Side-chain replacements in a minibinder against phosphatidylethanolamine-binding protein

The target was a phosphatidylethanolamine-binding protein from Ecdysozoa.

Target sequence: MFKKLLFSFIVLINLYNKCEGGSELVQKRLREDEIVPDVLQKLSDVDFLKVSYLKNSKADLGNILTPTQVKEQPEIEYDANPNDFYTLLMTDPDAPSRMEPTFREFRHWLVVNIPGNDIENGETVIEYIGSGPPKDTGLHRYVFLVFKQSKGKIDFDGPYVSNHSPLSRPSTSTRDLIDKYDLELVAANFFEAEYDDYVPTVHFQLSGKSG

Starting binder sequence: GIEELQKLLREIIALAQASGDPNAMLGAFMAYQELEKFKKKVEEKGYEDEKDFQEALKALKELKRQVEEINASQ

All structures and effects described here were predicted rather than measured, and real binding may differ.

The first candidate made the replacements M25A and K37L in the starting binder, the initial template. In its second helix, M25 lay against target F103 and S171, and K37 sat near the like-charged target K209. Predicted affinity decreased, and the binder could not be placed reliably. Lost methionine packing was a plausible cause, although the replacements were not tested separately.

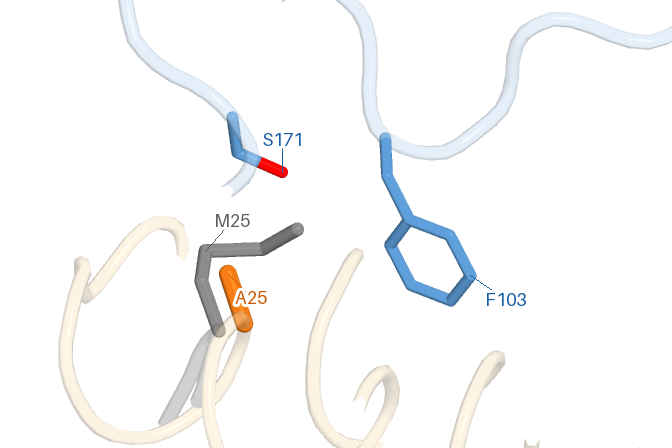
M25A beside target F103 and S171, with the old side chain gray, the new one orange and target residues blue. The close-ups each come from a single predicted structure, whose polar contacts are dashed; some don't hold up in repeat predictions, and the text doesn't count them.

A28L enlarged a second-helix alanine that rested on target F103. This was predicted to weaken binding greatly. No dependable binding mode emerged, suggesting that the helix approached the aromatic ring too closely to admit a leucine.

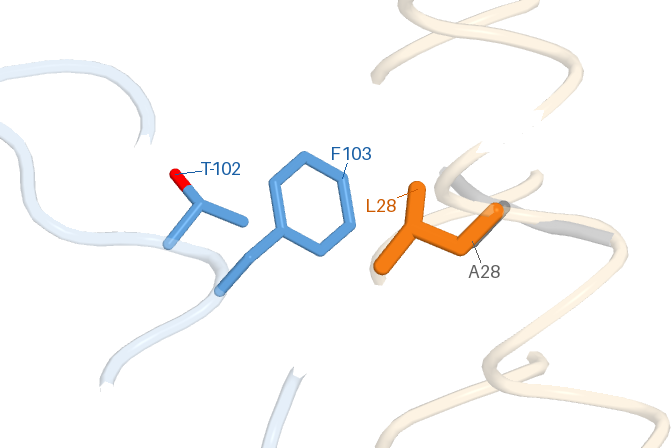
A28L laid onto the template's pose, with target T102 and F103.

I13Q and E43W altered a first-helix isoleucine touching target T102 and F103 and a second-helix glutamate salt-bridged to target K135. The pair was predicted to be deleterious, and the binder's position became uncertain. Removal of either the nonpolar contact or the complementary charge could have been responsible.

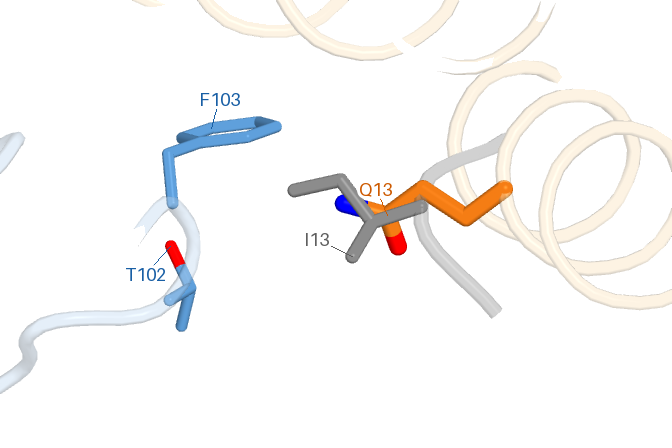
I13Q with target T102 and F103.

L26A and F29L shrank neighbors on the second helix. L26 had contacted target P166 and L167, while F29 lay among target F103, F106, P166 and P170. Predicted affinity decreased sharply, with no well-defined complex. The smaller side chains probably left this nonpolar loop surface poorly covered.

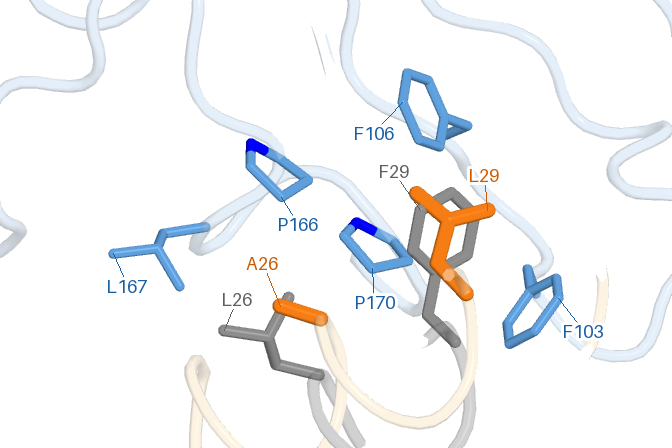
F29L and L26A with target F103, F106, P166, L167 and P170.

K37L was next paired with E43D, removing the lysine near target K209 and shortening the acid bridged to target K135. Predicted affinity increased, and this candidate became the template. D43 kept the salt bridge, while L37 made no persistent contact. Relief of charge repulsion may have helped, though a contribution from the shorter acid could not be excluded.

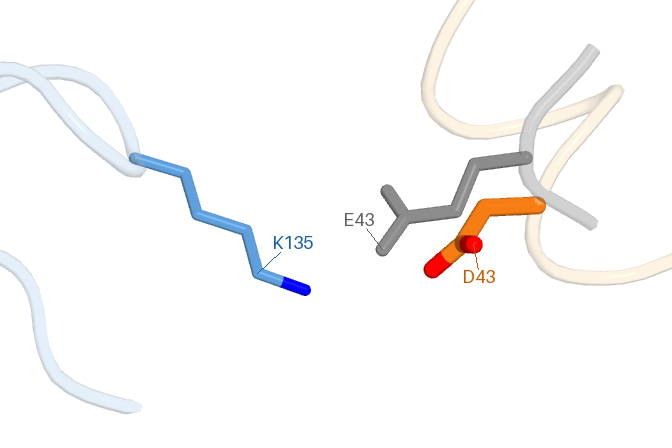
E43D with target K135.

L26F and F29I moved an aromatic ring between two sites. In the template, L26 touched target P166, L167 and P170, and F29 reached both prolines as well as target F103 and F106. The combination was predicted to be strongly deleterious, and it yielded no reliable pose. Both residues remained hydrophobic, so shape probably mattered, as might isoleucine's lower helix propensity.

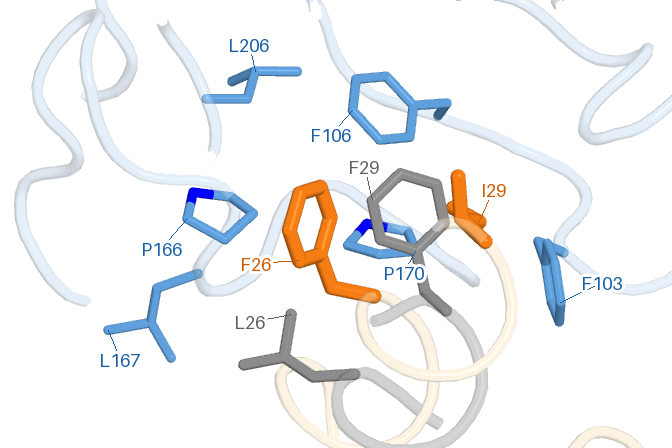
F29I and L26F with target F103, F106, P166, L167, P170 and L206.

P22Q and K40T lay toward opposite ends of the second helix. P22 had no stable target contact, and K40 rested on target P200. Together they were predicted to strengthen binding, and both entered the template. Q22 grazed target P170, S171 and T172, while T40 stayed on P200. Binder M30 gained contacts with target P166 and S207, and binder E36 with target H203, although I13 left target T102. The helix may have settled more favorably, but neither replacement could be credited alone.

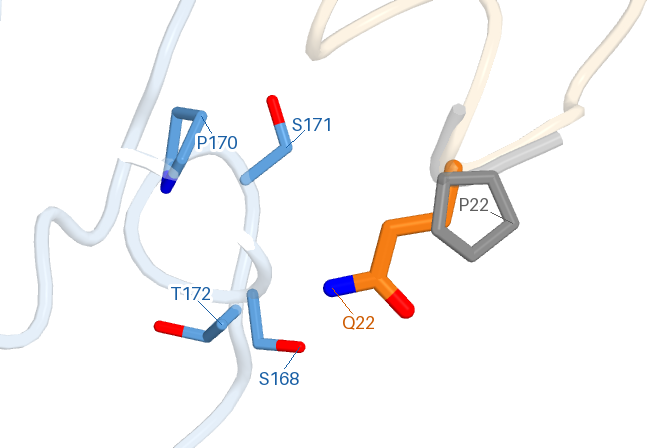
P22Q with target S168, P170, S171 and T172.

Q17N shortened a first-helix glutamine that only brushed target T102. A large decrease in predicted affinity followed. N17 formed a hydrogen bond to the T102 backbone, but binder L26, E36 and T40 lost contact with target P170, H203 and P200, respectively. Satisfying the shorter amide may have pulled the binder out of alignment.

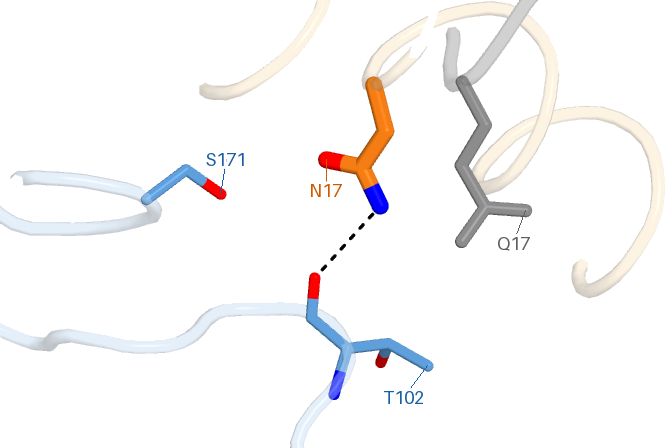
Q17N with target T102 and S171.

Q33L replaced a glutamine that lay against target H203 midway along the second helix. Predicted affinity increased greatly, giving a new template. L33 contacted target H203, L206 and S207, and binder L37 now reached target H203 and F204, although M30 lost its contact with S207. Leucine probably suited the nonpolar face of this target helix better than an amide did, forming a continuous hydrophobic patch with L37.

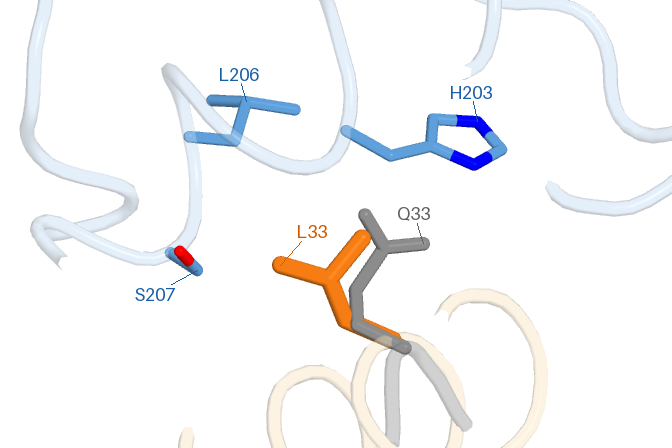
Q33L with target H203, L206 and S207.

I13Y introduced a larger, aromatic residue where isoleucine touched target F103. It was predicted to weaken binding markedly. Y13 contacted target T102, F103 and S171, hydrogen-bonding to the serine, while binder R10 gained packing with target P96 and T102 and a salt bridge to target E100. However, binder M25 lost F103 and S171, and L26 lost target P166. The tyrosine apparently displaced more valuable second-helix packing.

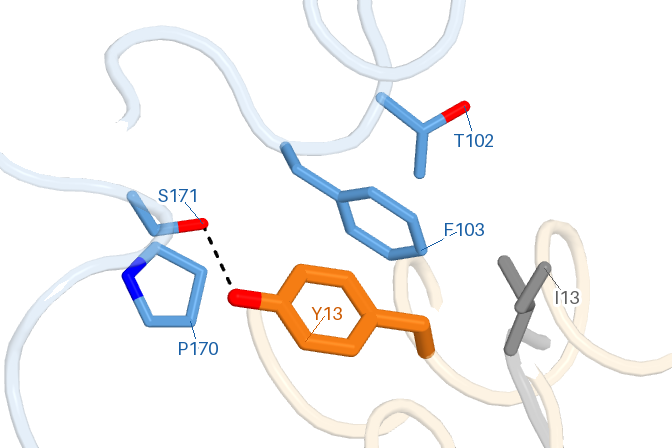
I13Y with target T102, F103, P170 and S171.

Y32W enlarged a ring lying against target P96, F103 and P134, and the accompanying E34D shortened an acid paired with target K209. Predicted affinity decreased. Both residues kept their partners, binder Q17 gained a hydrogen bond to the target T102 backbone, and F29 reached target L206, but M25 left target S171. Either the bulkier ring or the shorter acid may have shifted the fit.

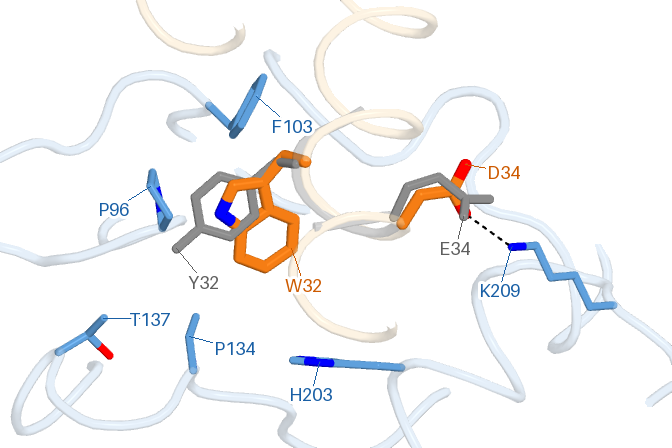
Y32W and E34D with target P96, F103, P134, T137, H203 and K209.

T40M lengthened the side chain resting on target P200. This replacement was predicted to be strongly deleterious. M40 still touched P200, and the contacts offered no explanation.

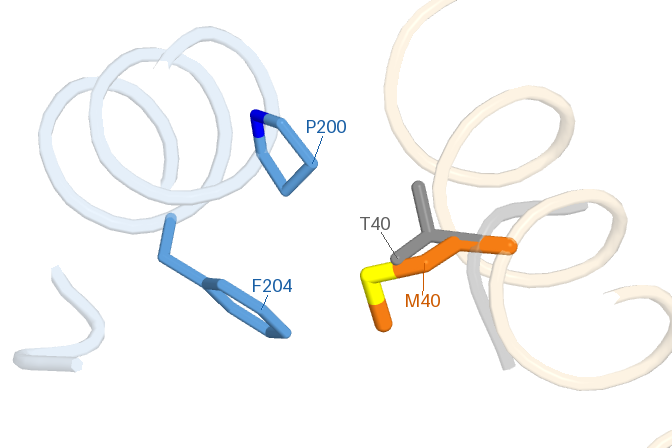
T40M with target P200 and F204.

A28M and L33W added bulk where alanine met target F103 and leucine met target H203, L206 and S207. Binding was predicted to weaken severely, and no convincing complex was obtained. Crowding at either site was plausible, and would agree with the result for A28L.

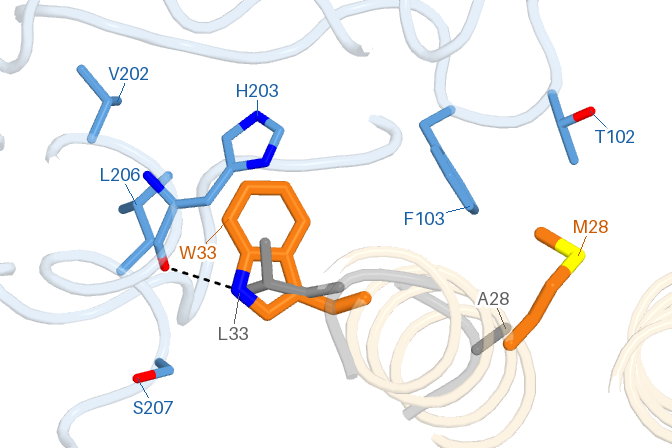
L33W and A28M with target T102, F103, V202, H203, L206 and S207.

L26M and E34D changed the leucine on target P166, L167 and P170 and the glutamate bridged to target K209. The result was a decrease in predicted affinity. These contacts survived, while F29 gained target L206 and M25 lost target S171. The same shifts had accompanied E34D before, suggesting a cost to the shorter acid without isolating it.

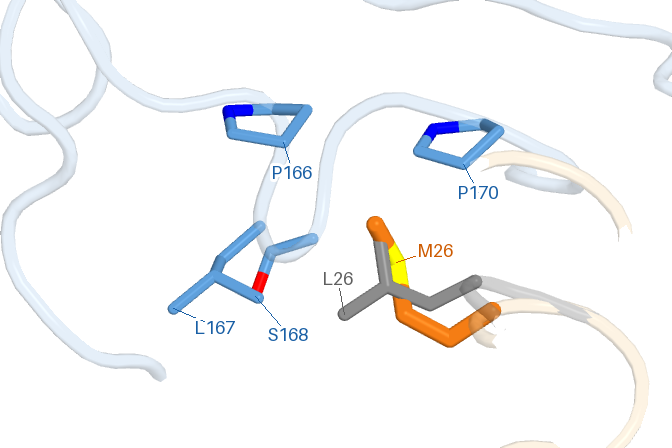
L26M with target P166, L167, S168 and P170.

L26K and L37F replaced two leucines, the first touching target P166, L167 and P170 and the second target H203, F204 and K209. Predicted affinity decreased steeply. K26 lost P170, whereas F37 kept its partners and added target S207. Binder F29 and M30 also reached target L206 and S207, respectively. A charge against the nonpolar loop was a likely penalty, though the larger ring may also have fitted poorly.

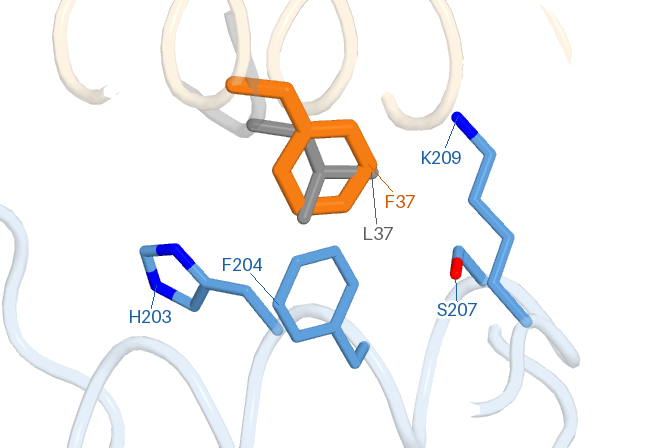
L37F with target H203, F204, S207 and K209.

L26W and F29I returned to the leucine and phenylalanine that together covered target F103, F106, P166, L167 and P170. The pair was predicted to be highly deleterious, leaving the binding mode unresolved. Every candidate lacking F29 fared similarly, which pointed to a need for its ring, but each had also altered L26.

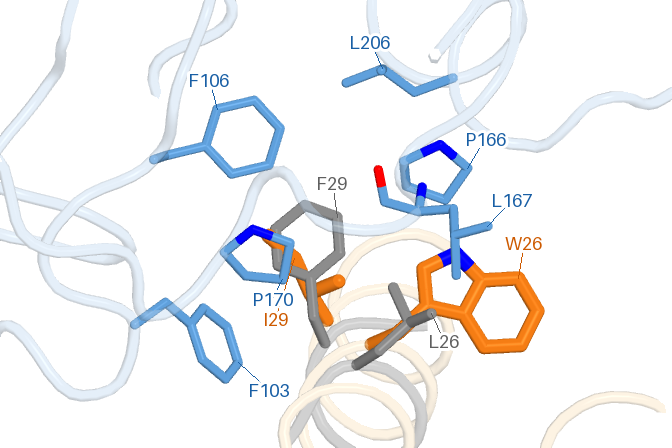
F29I and L26W with target F103, F106, P166, L167, P170 and L206.

Q22K put a charge where glutamine lightly touched target S168, P170, S171 and T172. It was predicted to be about neutral, and the template kept Q22. K22 brushed only S171, and binder F29 gained target L206. This peripheral site seemed to accept either long polar side chain.

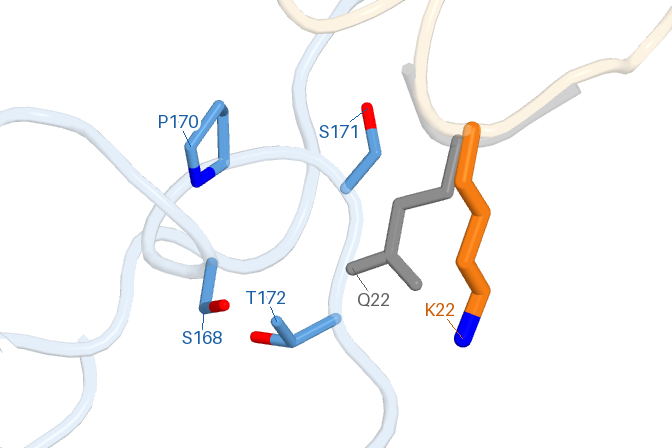
Q22K with target S168, P170, S171 and T172.

Y32F removed the hydroxyl from the ring on target P96, F103 and P134, while E36K reversed a charge lying against target H203. These were predicted to weaken binding greatly. F32 retained its partners and K36 hydrogen-bonded to the backbone of target K135, but F29 lost target P166 and L33 lost target L206 and S207. Either replacement might have disturbed this central packing.

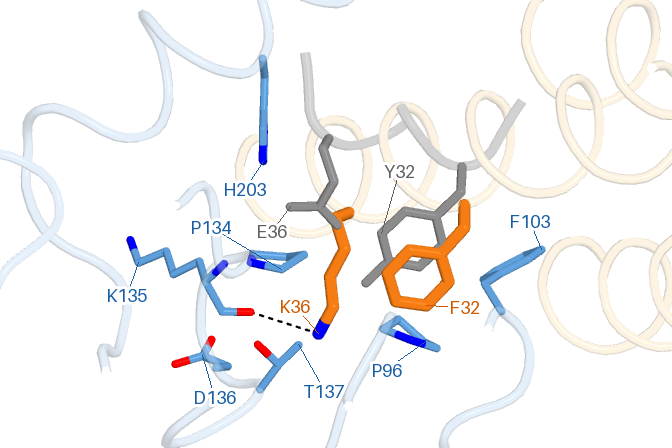
Y32F and E36K with target P96, F103, P134, K135, D136, T137 and H203.

The best candidate overall was the template carrying P22Q, Q33L, K37L, K40T and E43D. Its predicted affinity was far above that of the starting binder, and its interface was modelled with confidence.

Final binder sequence: GIEELQKLLREIIALAQASGDQNAMLGAFMAYLELELFKTKVDEKGYEDEKDFQEALKALKELKRQVEEINASQ

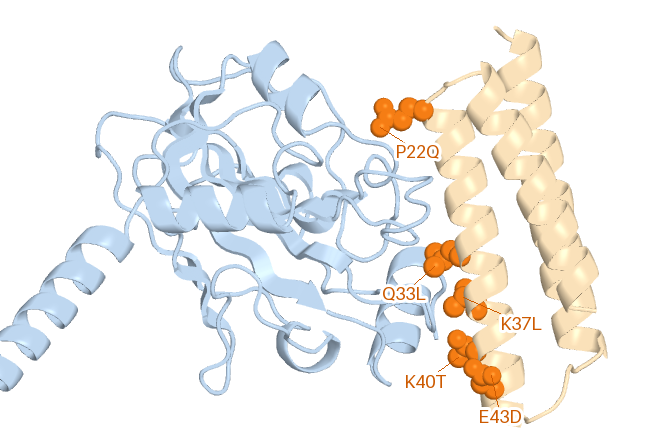
The final complex, with the target pale blue, the binder pale orange and side chains that differ from the start as orange spheres.

The predictions favored a closely fitted hydrophobic face on the binder's second helix. Against the target's loops, this meant M25, a small A28 and aromatic F29 and Y32 around target F103, supported by I13 from the first helix, with L26 on target P166, L167 and P170. Against the target helix bearing H203, they favored leucines at binder positions 33 and 37, with L33 the only benefit shown by a single replacement. At the margins, the preferred binder set the acids E34 and D43 against target K209 and K135, E36 against H203 and threonine against P200, while position 22 accepted glutamine or lysine.

Single replacements argued against leucine at binder position 28, tyrosine at 13, asparagine at 17 and methionine at 40. Paired replacements argued, less specifically, against disturbing M25, L26, F29 or Y32, enlarging L33, shortening E34, or placing lysine at 26, 36 or 37. New hydrogen bonds were not predicted to pay off when existing packing was lost along with them.